# A helical minibinder against a Listeriaceae phage protein

The binder covers a largely helical surface of a phage protein from Listeriaceae, where methionine, leucine and phenylalanine side chains lie among polar and charged ones. All structures and outcomes here are predictions from a model, and real binding may differ.

Target sequence: MGFTVNIGEKAYEVKANFRMVQDVENNLSTIKDGVNNLDGARILYMSIQNESINALVNIIQYGINRNVRPGVNEIEDFLDQKMQSEEDIETMFSLALGCLEESGFFKQARTQLIQQLEAEKNTQEMAEEFKKRGAKGLETISKLSKPAVDTTLISNQ

Starting three-helix binder: SILEELKSVIDFMLKVIDKNGGEGSSSFKRLKRKVKRFQEMVNSLDDDEEDDEEVEELVEMLQKLLLNLKIVILYSKLQRRRRRRR

Predicted complex (target, then binder):
């Protein structure tokens, strides 16, 4: 599923479909020795999570059908007008992230990014600390969801 | 309690953000605001009024913030590599 932006007097649908992924890989990927690394979707996803304003421009630009796509300046002006508060900024990034997260075409990019994160030493150390704390929380949730009546009957046996 | 475990993880997240926040990135500042708002929401909850759906939503929100933090840290490392290559 995507989202709608009103630029000027026109409404546009922003969708993370196959064509968008092609545009993103062709235009945002790193190039090494003349070879496209095809990491553009991963870069875009990471940039949205980092709340890069340029990433919002890219999602809107490439997520709108090429035949009706507004110019970059129009998209930038739209964002200038729309993003007047911290809450507006957070809303726009939440819409953009949701758009990518619901797309099957970005699933591989998200998986590759998670694998890249797991290879980082400090992320591994941080993940172990969070797992310890999360594991305790998960046990507490399980105990709270058990019916008190059933627990009492078992104890009295 | 679940709220105490969430508070503990939130406190650790804030320490990690503060440790990395001296790099001047607005991304750490905005993430800190999100985590503090989540902390305030968790602190406002009464242990006796939580149900399974509320707890599940809180855990999902925490997991999203955790992924966001990992990504912001990685992004910060990649920006430093770019500046060194100039």
């Amino acid at each position: 599923m995507g989202f709608t932006v009103n630029i000027g007097e026109k409404a546009y649908e922003v969708k993370a479909n196959f064509r968008m992924v092609q545009d993103v890989e062709n235009n945002l990927s790193t190039i090494k020795d003349g070879v496209n690394n095809l990491d553009g979707a991963r870069i875009l996803y990471m940039s949205i999570q980092n709340e890069s304003i340029n990433a919002l421009v890219n999602i809107i630009q490439y997520g709108i059908n090429r035949n009706v796509r507004p110019g970059v300046n129009e998209i930038e002006d739209f964002l200038d007008q729309k993003m007047q508060s911290e809450e507006d900024i957070e809303t726009m990034f939440s819409l953009a992230l949701g758009c990518l997260e619901e797309s099957g075409f970005f699933k591989q990019a998200r998986t590759q990014l998670i694998q890249q994160l797991e290879a980082e030493k400090n992320t591994q150390e941080m993940a172990e600390e969070f797992k310890k704390r999360g594991a305790k929380g998960l046990e507490t949730i399980s105990k709270l969801s058990k019916p008190a009546v059933d627990t009492t009957l078992i104890s009295n046996q | 309690s679940i709220l105490e475990e969430l508070k503990s993880v939130i406190d650790f997240m804030l320490k990690v953000i503060d440790k990395n926040g001296g790099e001047g990135s607005s991304s750490f500042k905005r993430l800190k605001r999100k985590v503090k708002r989540f902390q305030e929401m968790v602190n406002s909850l009464d242990d006796d009024e939580e149900d399974d759906e509320e707890v599940e939503e809180l855990v999902e929100m925490l997991q999203k913030l955790l992924l966001n933090l990992k990504i912001v840290i990685l992004y910060s490392k990649l920006q430093r590599r770019r500046r060194r290559r100039r």

Swapped residues belong to the binder, and the residues they touch belong to the target. Each variant is built on the best design so far and compared with it; its swaps are dropped unless noted. Because swaps come in pairs, an outcome belongs to both.

## The target's Asn50 region and Met126 helix

Q: Lys34 forms a salt bridge with Glu51 and touches Glu90, while Tyr75 rests on Met46 and Asn50. What happens with Lys34 to Glu and Tyr75 to Leu?

A: The variant underperforms in silico, and the model cannot place it reliably. Glutamate would probably be repelled by the target's acids, and leucine offers less surface than the ring.

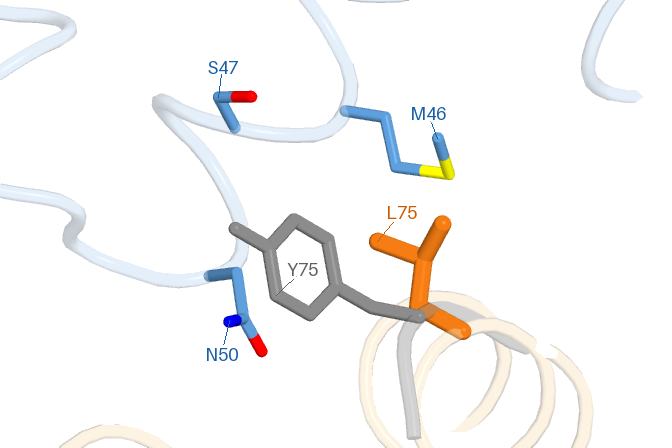
Tyr75 to Leu, laid onto the earlier pose near target Met46, Ser47 and Asn50, with the old side chain gray, the new one orange and target residues blue. In every panel, a dashed line is a polar contact in that particular model; the description keeps to bonds found in a majority of the models.

Q: Val16 touches Met126, and Arg81 only grazes Glu120. What about Val16 to Gly with Arg81 to Gln?

A: The predicted effect is negative, with no dependable pose. Glycine removes a hydrophobic side chain and may loosen the first helix.

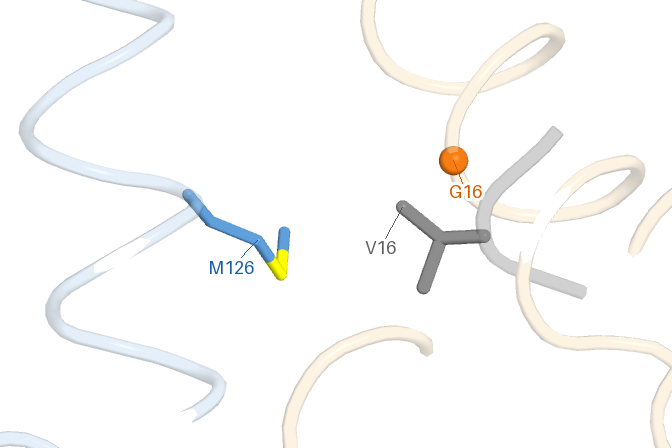
Val16 to Gly beside target Met126.

Q: Phe12 lies against Met126, Glu129, Phe130 and Arg133, and Arg33 pairs with Glu86. How do Phe12 to Tyr and Arg33 to Lys fare?

A: They outperform in silico by a wide margin and are carried forward. Tyr12 has the same neighbours, and Lys33 keeps the salt bridge. A hydroxyl may suit this partly charged patch, but the contacts do not explain so large a gain.

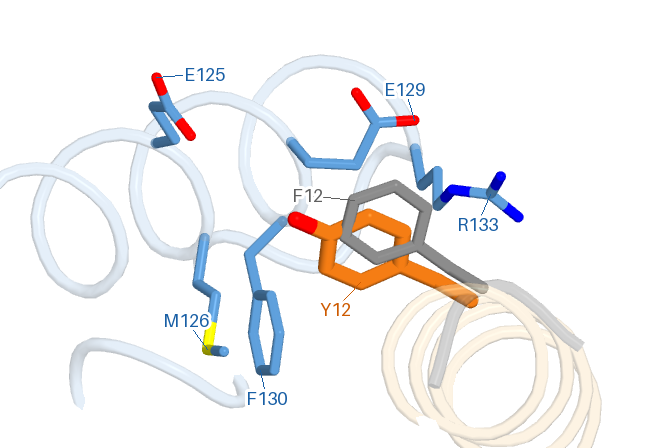
Phe12 to Tyr among target Met126, Glu129, Phe130 and Arg133.

Q: Ser8 hydrogen-bonds to Arg133, and Arg37 forms a salt bridge with Glu90. What follows from Ser8 to Arg and Arg37 to Asn?

A: The pair is predicted to destabilize the complex greatly. Arg8 bonds to the backbone of Arg133 and Gly134, but Asn37 makes no lasting contact. The lost salt bridge may be costly, as may a positive charge beside the target's arginine.

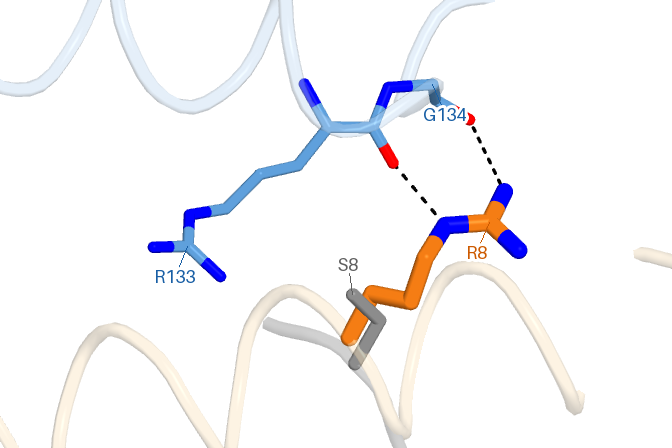
Ser8 to Arg beside target Arg133 and Gly134.

## Around the target's Leu117 and Glu51

Q: Lys70 lies across Leu117, Thr123 and Met126, and Tyr75 covers Met46, Ser47 and Asn50. What do Lys70 to Asp and Tyr75 to Asn do?

A: The predicted effect is strongly negative, and the binder's position becomes uncertain. Both replacements are short and polar, so they probably cover these partly hydrophobic patches poorly.

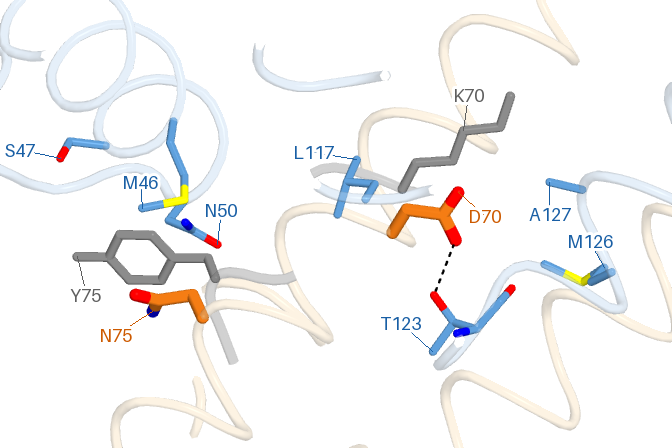
Lys70 to Asp and Tyr75 to Asn, with target Met46, Asn50, Leu117 and Met126.

Q: Glu5 touches Gly134 and Ala135, and Lys70 spans Leu117, Thr123 and Met126. What about Glu5 to Arg with Lys70 to Phe?

A: This variant underperforms badly in silico. The binder shifts: Phe70 also reaches Phe130 and Leu138, Arg5 bonds to the backbone of Leu153, and binder Tyr12 loses Met126. The ring's bulk or the reversed charge may disturb the fit, so extra contacts need not help.

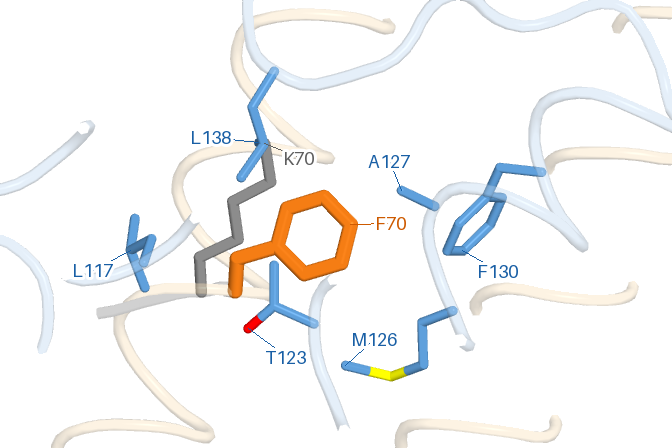
Lys70 to Phe among target Leu117, Thr123, Met126, Phe130 and Leu138.

Q: Leu67 lightly brushes residues including Tyr45 and Leu117, while Leu74 nestles against Met46, Gln116, Leu117 and Glu120. How do Leu67 to Ile and Leu74 to Phe compare?

A: They are predicted to destabilize the complex severely, leaving no trustworthy pose. Both remain hydrophobic, which suggests that shape matters here.

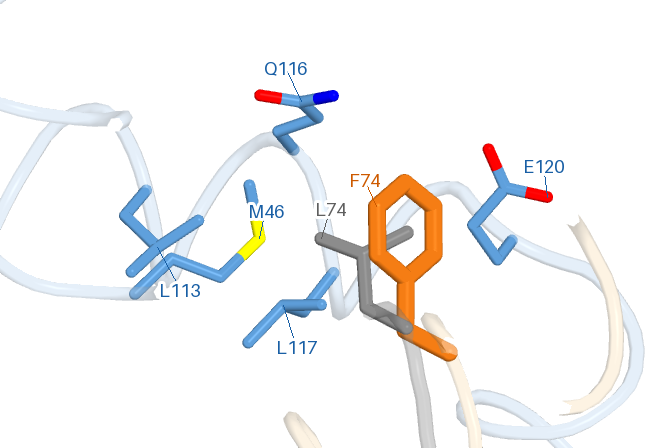
Leu74 to Phe near target Met46, Gln116, Leu117 and Glu120.

Q: Leu6 hardly reaches Leu138, whereas Arg30 holds Glu51 by a salt bridge and a backbone hydrogen bond. What comes of Leu6 to Ser and Arg30 to Lys?

A: The predicted effect is very negative, and no clear pose emerges. Lysine may not reproduce arginine's branched hydrogen bonding, and serine may weaken the binder's own hydrophobic packing.

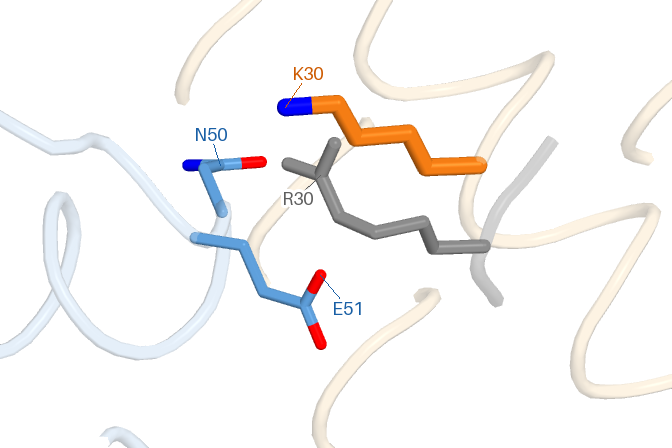
Arg30 to Lys beside target Asn50 and Glu51.

Q: Lys70 contacts Leu117, Thr123 and Met126, and Ile71 contacts Met46, Gln49 and Leu113. What happens with Lys70 to Arg and Ile71 to Met?

A: The variant heavily underperforms in silico and cannot be placed with confidence. Charge is unchanged, so the longer side chains may simply lack room.

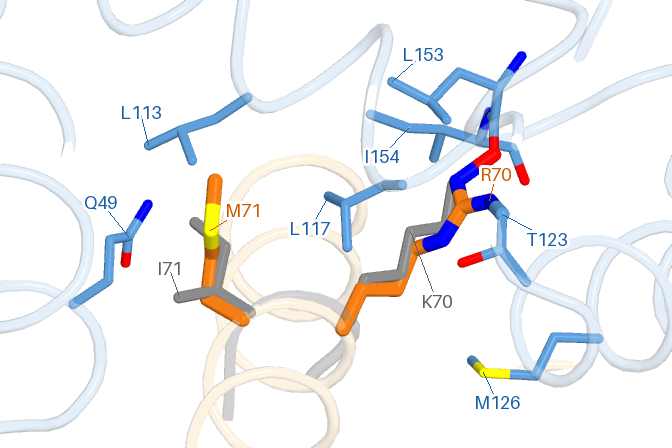
Lys70 to Arg and Ile71 to Met, with target Gln49, Leu113, Leu117 and Met126.

## The target's Phe130 patch and its neighbours

Q: Glu5 sits against Gly134 and Ala135, and Lys33 pairs with Glu86. What about Glu5 to Ser and Lys33 to Ala?

A: The predicted effect is negative. Ser5 retains only Gly134, and Ala33 loses hold of the target. The missing salt bridge is a plausible cause.

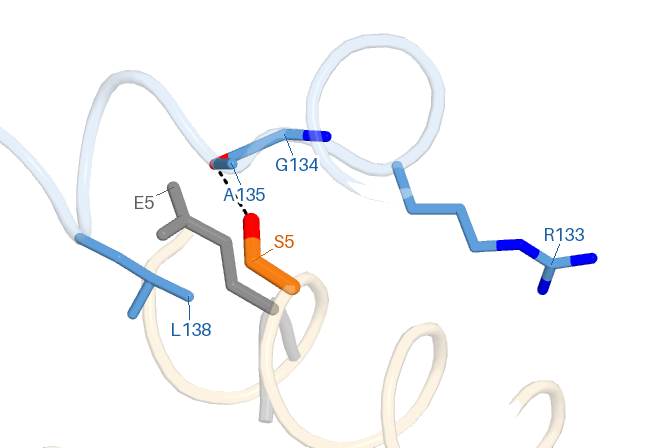
Glu5 to Ser near target Gly134 and Ala135.

Q: Val9 and Leu66 both touch Phe130. How do Val9 to Trp and Leu66 to Met fare?

A: Together they are predicted to destabilize the complex sharply. Met66 stays on Phe130, but Trp9 lies against Gly134 and Leu138 instead, and binder Glu5 loses its contacts with Gly134 and Ala135. Tryptophan is probably too bulky here.

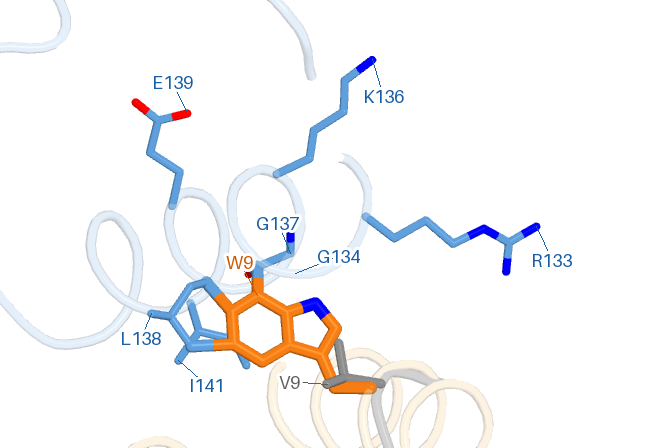
Val9 to Trp, with the old binder laid onto the new pose, near target Gly134 and Leu138.

Q: Leu66 leans on Phe130, and Ile71 on Met46, Gln49 and Leu113. What follows from Leu66 to Gln and Ile71 to Val?

A: The variant outperforms in silico and becomes the best design so far. Gln66 still touches Phe130, and Val71 keeps Met46 and Gln49. Binder Ile2 gains Gly137 and Ile141, and Glu5 bonds to the backbone of target Lys136. The smaller valine may let the binder settle more comfortably.

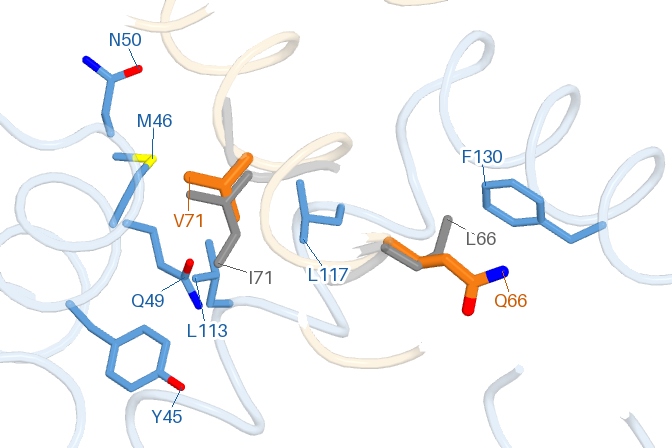
Ile71 to Val and Leu66 to Gln, with target Met46, Gln49, Leu113 and Phe130.

Q: Val9 meets Phe130 and Arg133, while Asn68 only skims Gln49. What do Val9 to Ile and Asn68 to Lys do?

A: They are predicted to stabilize the complex, and both are kept. Ile9 has the same partners, while Lys68 hydrogen-bonds to Gln49 and forms a salt bridge with Glu51. Binder Tyr75 also gains a hydrogen bond to Ser52. Lysine's reach and charge probably suit this acidic region, and isoleucine may fill its space better.

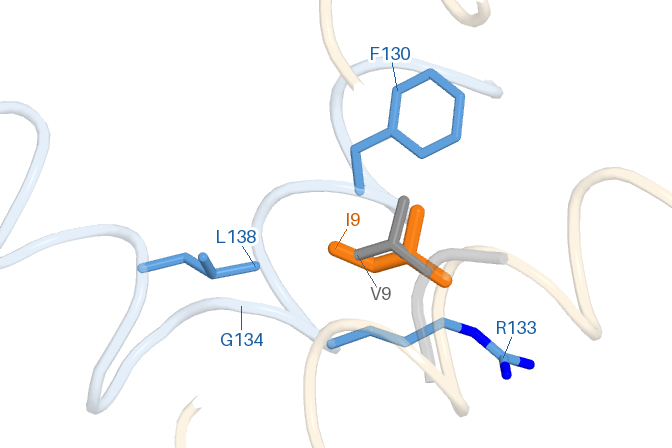
Val9 to Ile beside target Phe130 and Arg133.

## The rim and the target's polar patches

Q: Leu6 now touches Leu138, and Leu78 touches Met46. What about Leu6 to Met with Leu78 to Gln?

A: The predicted effect is neutral. Met6 has no persistent contact, and Gln78 just grazes Met46 and Gln116. Binder Leu74 regains Met46, perhaps compensating.

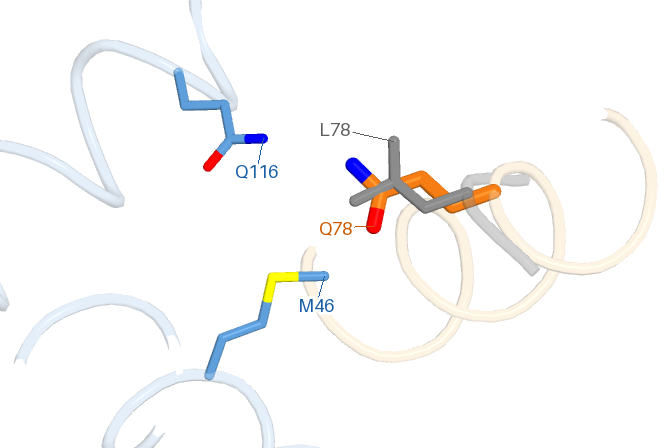
Leu78 to Gln near target Met46 and Gln116.

Q: Neither Gly24, in a loop, nor Asp52, in the third helix, holds a steady target contact. How do Gly24 to Asn and Asp52 to Asn compare?

A: The variant performs about equally in silico. Neither asparagine engages the target, which probably explains the indifference.

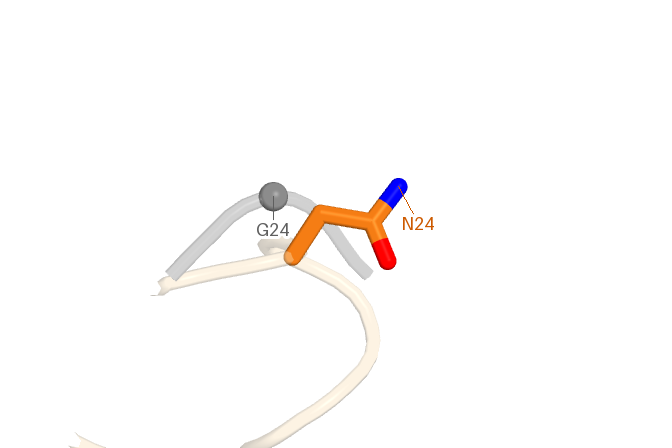
Gly24 to Asn, with no target residue close enough to draw.

Q: Met13 rests on Phe130, and Ser27 hydrogen-bonds to the side chain and backbone of Asn50. What comes of Met13 to Ala and Ser27 to Glu?

A: The variant underperforms in silico. Ala13 no longer reaches Phe130, and Glu27 touches Asn50 without those bonds. Either loss could matter, as could an acid near target Glu51.

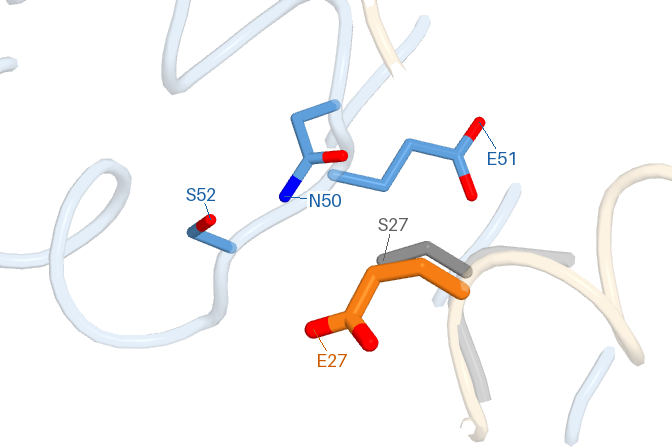
Ser27 to Glu beside target Asn50, Glu51 and Ser52.

Q: Ile2 covers Gly137, Leu138 and Ile141, and Lys68 bonds to Gln49 and Glu51. What happens with Ile2 to Phe and Lys68 to Leu?

A: The swaps are predicted to destabilize the complex. Phe2 keeps only Ile141, and Leu68 merely touches Gln49. Losing lysine's polar bonds probably hurts, and the ring may fit less well.

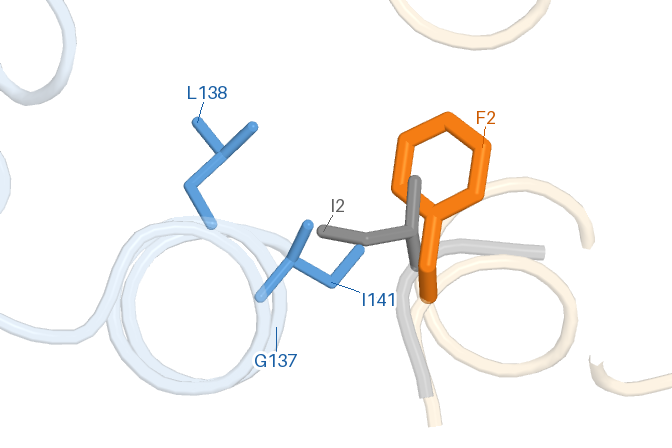
Ile2 to Phe near target Gly137, Leu138 and Ile141.

Q: Glu5 now bonds to the backbone of Lys136, Gly137 and Leu138, while Glu56 has no regular partner. What about Glu5 to Ser with Glu56 to Leu?

A: In silico, little changes. Ser5 bonds to the backbone of Arg133 and Gly137, and Leu56 touches Leu144. Serine may be an adequate substitute, which would point to Lys33 to Ala in the earlier serine variant, though the backgrounds differ.

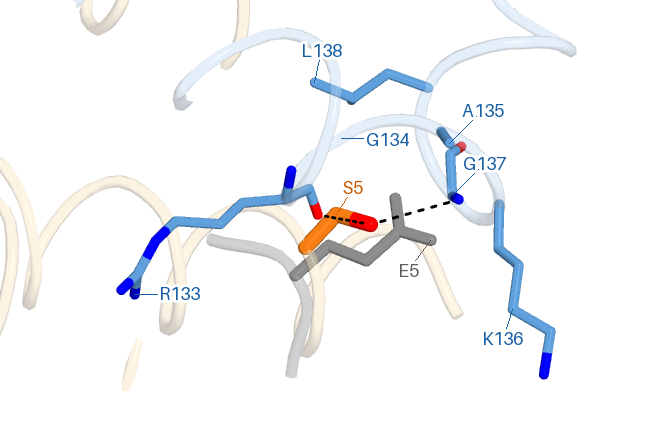
Glu5 to Ser beside target Arg133, Gly137 and Leu138.

## The whole interface

The best design overall carries Phe12 to Tyr, Arg33 to Lys, Leu66 to Gln, Ile71 to Val, Val9 to Ile and Asn68 to Lys. It far outperforms the starting design in silico, and its interface is predicted with confidence.

Final sequence: SILEELKSIIDYMLKVIDKNGGEGSSSFKRLKKKVKRFQEMVNSLDDDEEDDEEVEELVEMLQKLQLKLKVVILYSKLQRRRRRRR

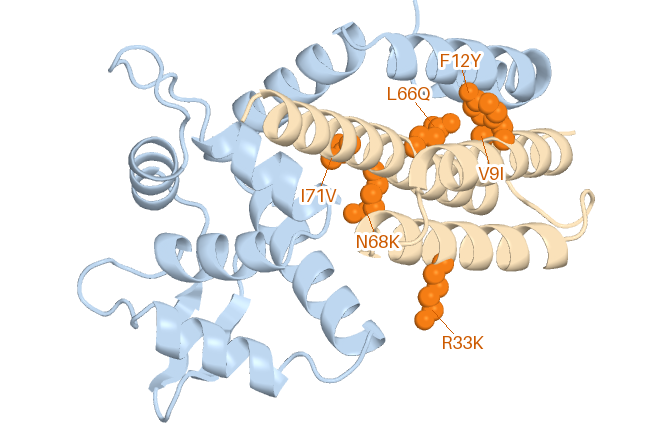
The final complex, with the target pale blue, the binder pale orange and the side chains that differ from the start as orange spheres.

The predictions favor closely fitted packing flanked by positive charge, although no swap was tested alone. Around the target's Met126, Phe130 and Arg133, they favor an aromatic Tyr12, medium-sized hydrophobic Ile9 and Met13, a small hydrogen-bonding Ser8 and Gln66 on the binder, with Ile2 covering target Leu138 and Ile141.

Across the target's Met46 and Leu117 region, they favor the binder's slender Lys70, compact Val71, aliphatic Leu74 and aromatic Tyr75. The target's Glu51 and Glu90 are met by binder Arg30, Lys34, Arg37 and Lys68, while binder Ser27 hydrogen-bonds to target Asn50.

The predictions argue against bulky replacements at binder positions 9, 70, 71 and 74, losing the ring at 75, and acidic or uncharged replacements for the basic residues facing the target's glutamates. Binder positions 24, 52, 56 and 78 appear more forgiving.